The binder covers a patch of strands and loops on pyruvoyl-dependent arginine decarboxylase, a surface rich in aromatic and aliphatic side chains. All structures and binding changes here come from computation, and none is measured.

Target sequence: MNAEINPLHAYFKLPNTVSLVAGSSEGETPLNAFDGALLNAGIGNVNLIRISSIMPPEAEIVPLPKLPMGALVPTAYGYIISDVPGETISAAISVAIPKDKSLCGLIMEYEGKCSKKEAEKTVREMAKIGFEMRGWELDRIESIAVEHTVEKLGCAFAAAALWYK

Starting binder: KKFSLVIQVFPEEKEDEDSDSDDDVIYDVLVPFYLFNEDGDLLFAGNGDFTAESKEEYERLLEEVIEAGREYFFKFAEENYQ

Here is the predicted structure of the unmutated complex.
């Protein structure tokens, strides 16, 4: 009786977790460098569905869960590829959490030819600006960044991946 | 307008520690749904997860969840994007 799920009463939920990841890699081609950066970030065996900047209300920031291979994963991400030896490239992601828990969070992405410290500072400022534009009170910002010094052909990648508990 | 609904199914089989039958399998099943417009933009995403205690129950519940999800997501599309 209680073990049966009635499809008309089936429960459907929005993504309720967000995970920040970052990684970098060299590669034989631009796509190989990108694939390697995703592998280094721990998110390489899934397909990313790009989202822009919105985290559902009350989604929990967690370490990246084990994702099923081949899953379609809603993800906000930034990346940069360079073939200039010695060049420092960085990618960063921030997630800004409102004090009012009924509101959504913001996800910001940044990539550039700079240090990870500079990239992370920039992406956190972008999140603050996003809250100022909305007139919302900020509770906190979480962020992650990576930098990579190019040998031959490299990629830096950062992402906020949405999933389910 | 035209919409696409993509459905993925990820079953995980586990042993039933309290089994009293020959079928000692529990299925924990994740069923993500993704609604796209005709330009390929993601409009809505959700998950219809369930647990089943046999292969027969798994097959029945999966069919039920897929049908409920199709009804829900296309109703959502009609109400919000047409």
């Amino acid at each position: 009786m209680n073990a049966e799920i009635n499809p008309l009463h089936a429960y459907f939920k929005l993504p309720n977790t967000v995970s920040l990841v970052a990684g970098s890699s060299e590669g034989e081609t631009p796509l190989n460098a990108f694939d390697g950066a995703l592998l280094n970030a721990g998110i390489g065996n899934v397909n990313l569905i790009r989202i822009s900047s919105i985290m559902p209300p009350e989604a929990e920031i967690v370490p990246l869960p084990k994702l099923p291979m081949g899953a379609l994963v809603p993800t906000a991400y930034g990346y940069i590829i360079s073939d200039v030896p010695g060049e420092t490239i960085s990618a960063a992601i921030s997630v800004a959490i409102p004090k009012d828990k009924s509101l959504c969070g913001l996800i910001m992405e940044y990539e550039g030819k700079c240090s990870k410290k500079e990239a992370e500072k920039t992406v956190r400022e972008m999140a603050k600006i996003g809250f100022e534009m909305r007139g919302w009170e900020l509770d906190r910002i979480e962020s992650i960044a990576v930098e990579h010094t190019v040998e031959k052909l490299g990629c830096a990648f950062a992402a906020a991946a949405l999933w389910y508990k | 307008k035209k919409f696409s609904l993509v459905i993925q199914v990820f079953p995980e089989e586990k042993e039933d520690e309290d089994s009293d039958s020959d079928d000692d399998v529990i299925y924990d099943v994740l069923v993500p749904f993704y609604l796209f417009n005709e330009d390929g933009d993601l409009l809505f995403a959700g998950n219809g997860d369930f647990t089943a205690e046999s292969k027969e129950e798994y097959e029945r519940l999966l069919e039920e969840v897929i049908e409920a999800g199709r009804e829900y997501f296309f109703k959502f599309a009609e109400e919000n994007y047409q």

At the outset, the binder's first strand meets the target around Pro68 and Leu72, its second reaches Ile49 and Trp163, and its third runs beside Lys13. Its helix touches the target's Phe12. Every mutation is in the binder, and each mutant is built from and compared with the incumbent, the best design so far.

How would you summarise the effect of Phe10 to Tyr on binding?

Prediction: Binding is reduced, so the starting design stays. On the first strand, tyrosine rests against the target's Pro68 and Ala71, as phenylalanine does. However, the binder's nearby Gln8 loses its hydrogen bond to the target's Gly70 backbone and its contact with Ala71. The added hydroxyl may disturb this corner.

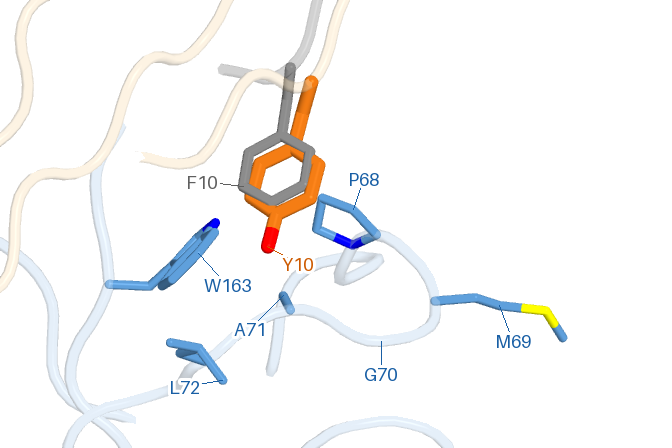
Phe10 to Tyr near the target's Pro68, Gly70 and Ala71, with the old side chain gray, the new one orange and target residues blue. Only one of the repeated predictions is pictured each time, with dashes for its possible hydrogen bonds; some don't hold up in repeat predictions, and the text doesn't count them.

With Asn47 to Ala, does the binder become less sticky?

Prediction: No, it becomes stickier, and this mutant is the new incumbent. The third-strand residue keeps its backbone hydrogen bond with the target's Lys13 and its contact with Tyr164. The binder's Phe10 now reaches the target's Trp163 and Leu30 reaches Tyr164, although Phe36 leaves Ile49. A small methyl group probably lets the surfaces settle together.

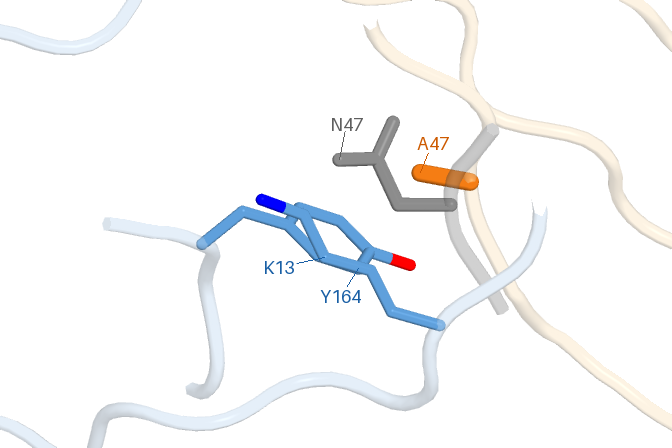
Asn47 to Ala beside the target's Lys13 and Tyr164.

Compared with the incumbent, does Phe10 to Ser improve binding?

Prediction: No, binding declines, and Phe10 stays. The ring spans the target's Pro68, Ala71 and Trp163, whereas serine only grazes Pro68. The binder's Gln8 also loses contact with the target's Leu72. Serine seems too small and polar to cover this hydrophobic patch.

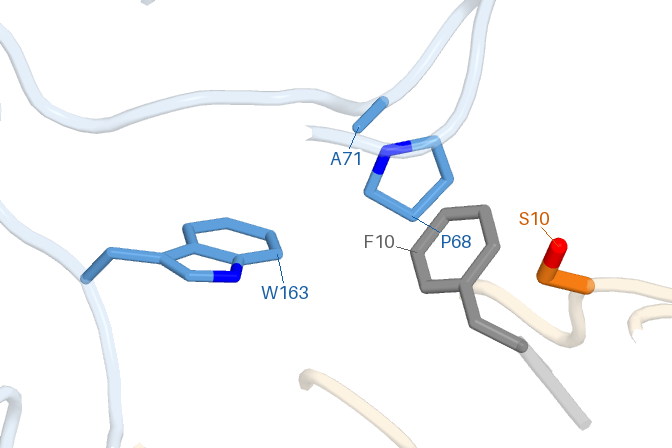
Phe10 to Ser near the target's Pro68, Ala71 and Trp163.

What does Ala47 to Glu mean for binding?

Prediction: Binding is greatly reduced, and Ala47 is kept. The mutant has no reliable docked position, so its contacts cannot be read. A plausible inference is that a longer, charged side chain fits poorly where the strand lies against the target's Lys13 and Tyr164.

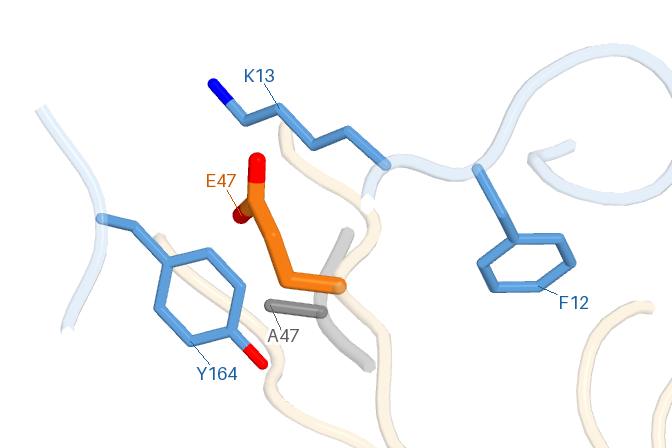
Ala47 to Glu with the target's Phe12, Lys13 and Tyr164.

Do Phe10 to Leu, Leu42 to Thr, Tyr72 to His and Phe73 to Met together make the binder less sticky?

Prediction: No, it is about equally sticky, and the incumbent stands. Leu10 keeps the target's Pro68 and Trp163 but loses Ala71. In a loop, Thr42 still meets the target's Ile49 and adds a hydrogen bond to the Arg50 backbone. Both new helix residues stay against the target's Phe12. Gains and losses may be cancelling.

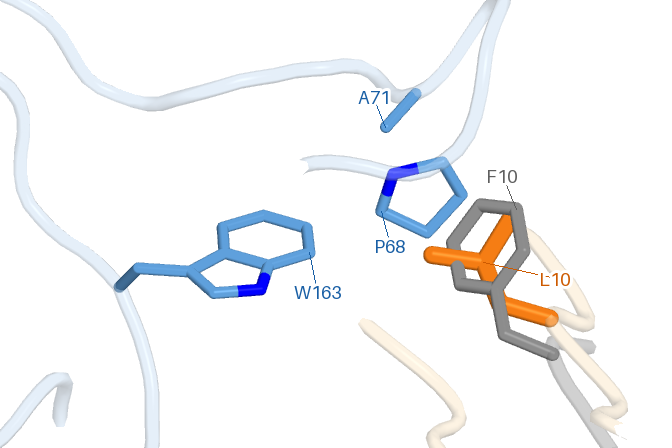
Phe10 to Leu near the target's Pro68, Ala71 and Trp163.

Does the Ala47 to Trp mutant bind better than the incumbent?

Prediction: No, binding declines sharply, and alanine stays. Tryptophan keeps the old contacts, adds packing against the target's Lys13 and Lys165, and hydrogen-bonds to the Leu14 backbone. Yet the binder's Gly46 loses its backbone hydrogen bond to the target's Tyr164. The bulky ring may strain the strand's fit despite touching more surface.

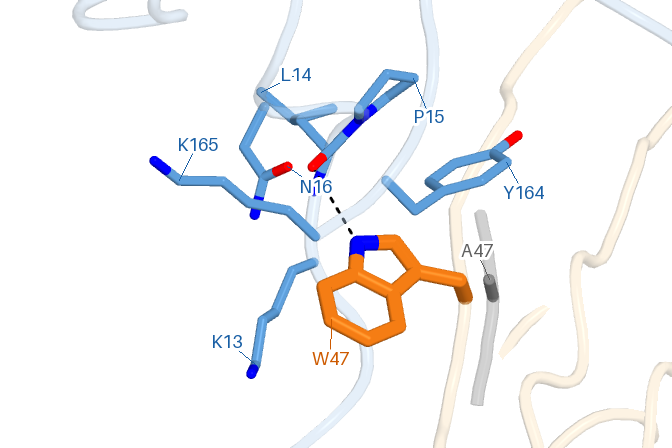
Ala47 to Trp among the target's Lys13, Leu14, Tyr164 and Lys165.

What is the binding consequence of Val65 to Ala with Phe73 to His?

Prediction: Binding is essentially unaltered, and neither helix mutation is kept. Ala65 gives up valine's contact with the target's Tyr11, while His73 still lies against Phe12. The Tyr11 contact appears dispensable in this pairing.

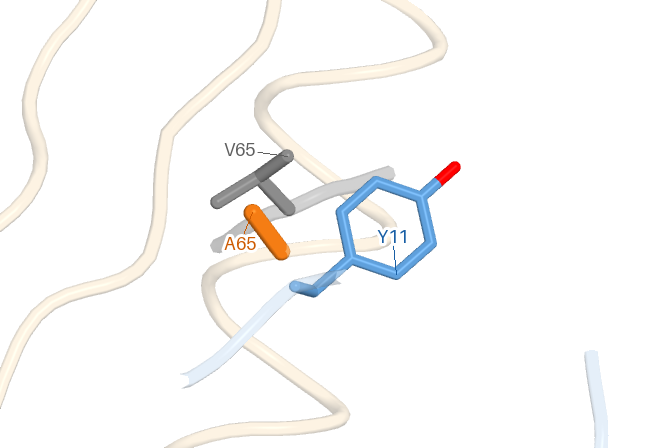
Val65 to Ala beside the target's Tyr11.

With Gly46 to Ala and Ala68 to Glu, is the binder less sticky?

Prediction: No, it is stickier, and both mutations enter the incumbent. On the third strand, Ala46 loses glycine's backbone hydrogen bond to the target's Tyr164 and only brushes Phe12, Lys13 and Tyr164. On the helix, Glu68 reaches the target's Ile5, where alanine merely skims Leu8. The binder also shifts and its Phe36 regains the target's Ile49, so neither mutation can take sole credit.

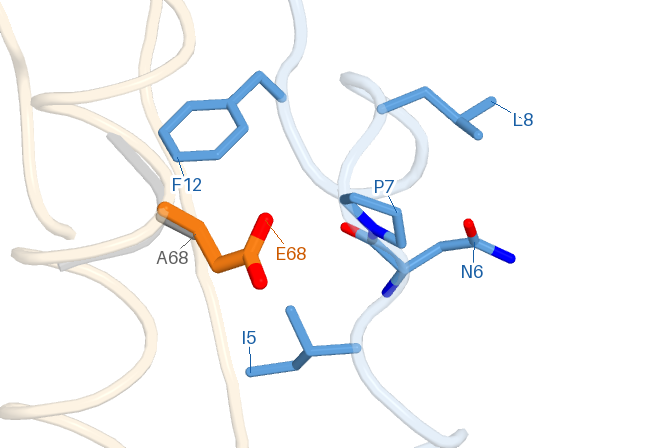
Ala68 to Glu near the target's Ile5, Leu8 and Phe12.

Does binding improve with Pro32 to Leu and Glu53 to Asp?

Prediction: No, it declines steeply, and both are dropped. On the second strand, Leu32 presses against the target's Trp163 and Tyr164, which proline hardly touches. Meanwhile the binder's Phe10 loses Trp163 and Leu30 loses both rings, suggesting that the new leucine displaces useful neighbours. The loop residue Asp53 loses only a faint contact with the target's Met1, though its share is not isolated.

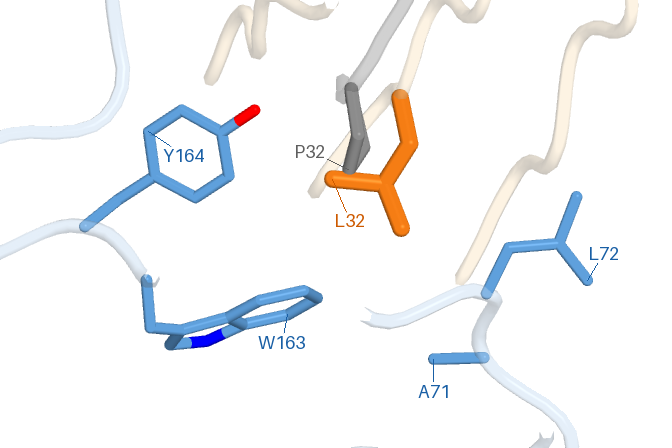
Pro32 to Leu beside the target's Trp163 and Tyr164.

How would you sum up binding after Asp16 to Asn and Leu61 to Tyr?

Prediction: It is about the same, so the incumbent remains. Loop position 16 has no lasting target contact in either form. Helix position 61 trades a light touch on the target's Asn2 for equally light ones on Glu4 and Ile5.

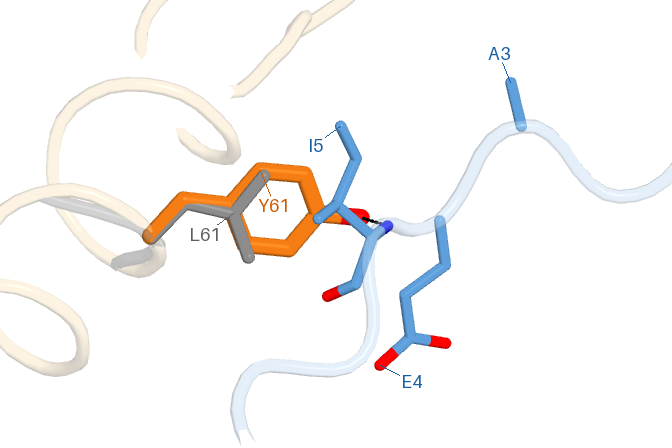
Leu61 to Tyr near the target's Glu4 and Ile5, with the old binder laid onto the new pose.

Does Glu64 to Gln make the binder less sticky?

Prediction: No, it is about as sticky, and Glu64 stays. The binder shifts, and this helix position loses its marginal contact with the target's Ile5. Its negative charge seems to matter little.

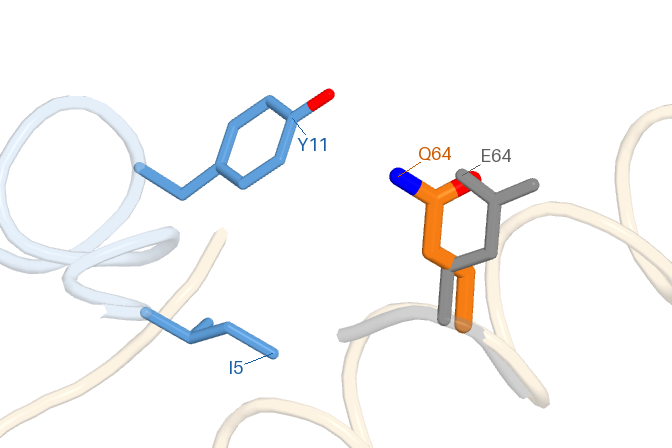
Glu64 to Gln with the target's Ile5 and Tyr11.

Is binding better with Gln8 to Asn, Leu30 to Ala, Ala47 to Phe and Phe50 to His?

Prediction: No, it is far poorer, and none is kept. No trustworthy pose emerges. The mutations shorten Gln8, which hydrogen-bonds to the target's Gly70 and Leu72 backbone, and trim Leu30, which covers Trp163 and Tyr164. They also put bulk at position 47, echoing the tryptophan mutant. Phe50, on the third strand, has no stable contact to lose. The blame cannot be divided.

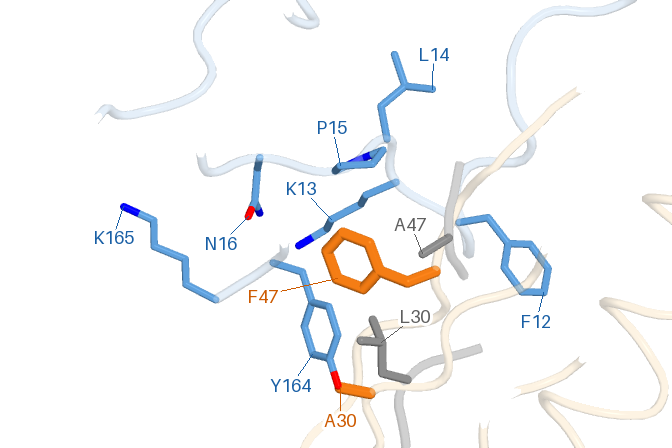
Ala47 to Phe and Leu30 to Ala with the target's Lys13, Tyr164 and Lys165.

What happens to binding with Gly48 to Ala and Glu64 to Gln?

Prediction: It is roughly unaltered, and the incumbent holds. Ala48, on the third strand, sets a methyl group against the target's Phe12, which glycine only skims. The binder's Gln64 and Glu68 both reach the target's Leu8. These added contacts bring no clear benefit.

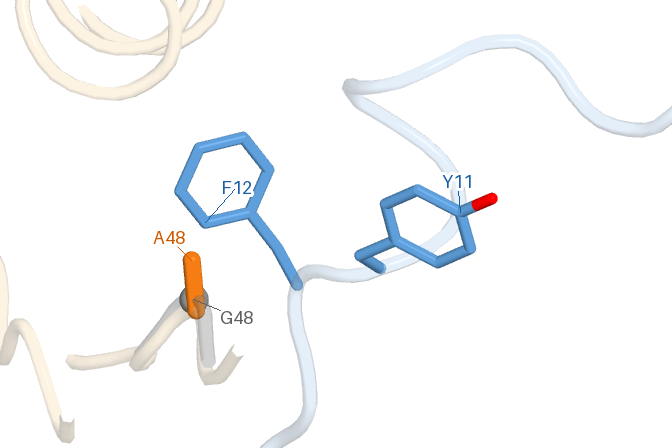
Gly48 to Ala beside the target's Tyr11 and Phe12.

With Phe44 to Leu, Gly48 to Ala, Glu53 to Pro and Leu61 to Tyr, does the binder lose stickiness?

Prediction: No, it becomes stickier, and all four join the incumbent. Ala48 and the binder's Tyr72 settle against the target's Phe12, and Tyr61 now rests on Leu8. On the third strand, Leu44 loosens its contact with the target's Leu14, while Pro53 has no steady partner. Ala48 and Tyr61 each appear in an earlier neutral mutant, so the gain may depend on the combination.

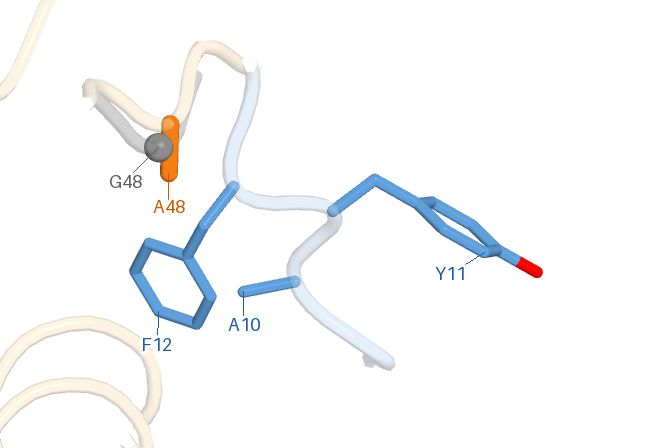
Gly48 to Ala near the target's Ala10, Tyr11 and Phe12.

Do Phe33 to Leu, Leu42 to Ile, Ala48 to Glu and Gly69 to Ala improve on the incumbent?

Prediction: No, binding declines, and the set is discarded. Ile42 keeps the target's Ile49, while Leu33 on the second strand, Glu48 and the helix's Ala69 all meet Phe12. However, the binder's Glu68 loses a hydrogen bond it makes in the incumbent to the target's Ala10 backbone, and Phe10 loses Trp163. Crowding or charge around Phe12 could be responsible.

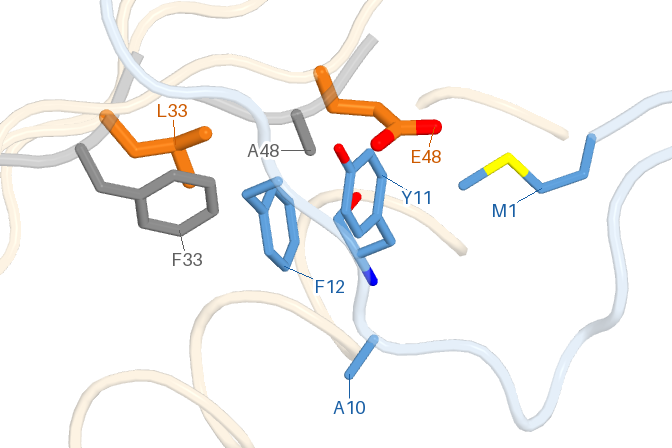
Ala48 to Glu and Phe33 to Leu near the target's Ala10, Tyr11 and Phe12.

How does Glu63 to Lys affect binding?

Prediction: Binding is about unchanged, and Glu63 stays. Neither side chain at this helix position holds a target contact, which probably explains why reversing the charge matters so little.

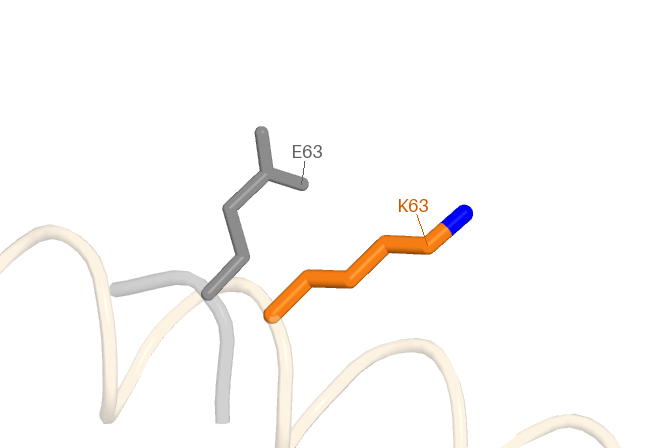
Glu63 to Lys, with no target residue close enough to draw.

Is the binder less sticky with Ala47 to Gly and Ala48 to Leu?

Prediction: Yes, it is less sticky, and both alanines remain. Gly47 keeps the backbone bond with the target's Lys13 but swaps packing on Tyr164 for a hydrogen bond. Leu48 spreads from the target's Phe12 onto Ala10, while the binder's Glu68 loses both its packing and its hydrogen bond there. Leucine may crowd out the glutamate, though glycine's flexibility could also contribute.

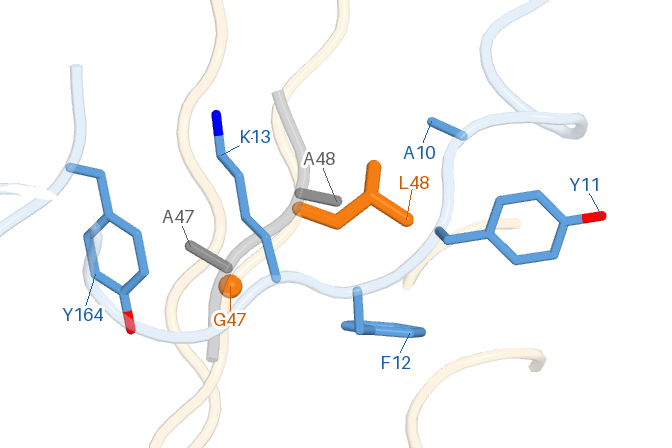
Ala47 to Gly and Ala48 to Leu with the target's Ala10, Phe12, Lys13 and Tyr164.

The best design overall carries Phe44 to Leu, Gly46 to Ala, Asn47 to Ala, Gly48 to Ala, Glu53 to Pro, Leu61 to Tyr and Ala68 to Glu. It is predicted to bind far better than the start, with a confidently modelled interface.

Final binder: KKFSLVIQVFPEEKEDEDSDSDDDVIYDVLVPFYLFNEDGDLLLAAAADFTAPSKEEYERYLEEVIEEGREYFFKFAEENYQ

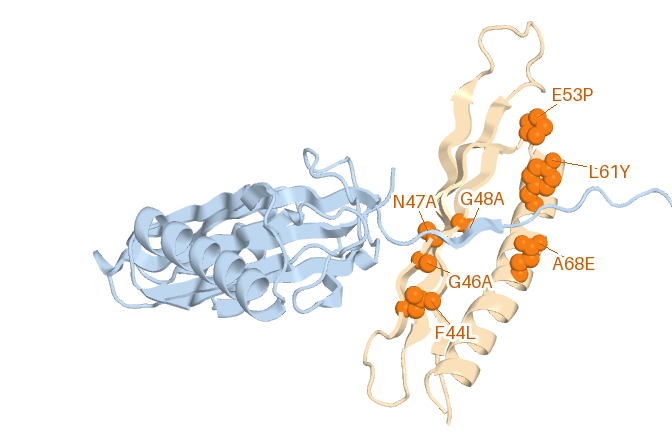
The final complex, with the target pale blue, the binder pale orange and side chains that differ from the start as orange spheres.

For this target, the predictions favor alanines at binder positions 46 to 48, lying close against the target's Phe12, Lys13 and Tyr164, with Asp49 forming a salt bridge to Lys13. The evidence is clearest at position 47, where alanine beats asparagine, glutamate and tryptophan.

Around that strand, the favored design uses larger hydrophobic side chains. Its Phe10 and Leu30 cover the target's Trp163, its Tyr34 and Leu42 cover Ile49, its Tyr61 meets Leu8, and its Phe33, Tyr72 and Phe73 surround Phe12. Polar side chains bond to the target's backbone: Gln8 to Gly70 and Leu72, Tyr34 to Leu72, and Glu68 to Ala10.

The predictions argue against bulk or negative charge at position 47 and against serine or tyrosine at position 10. Less certainly, since other mutations accompany them, they also disfavor leucine at 32 and anything larger than alanine at 48. A new contact is worth little if it displaces those already holding the interface together.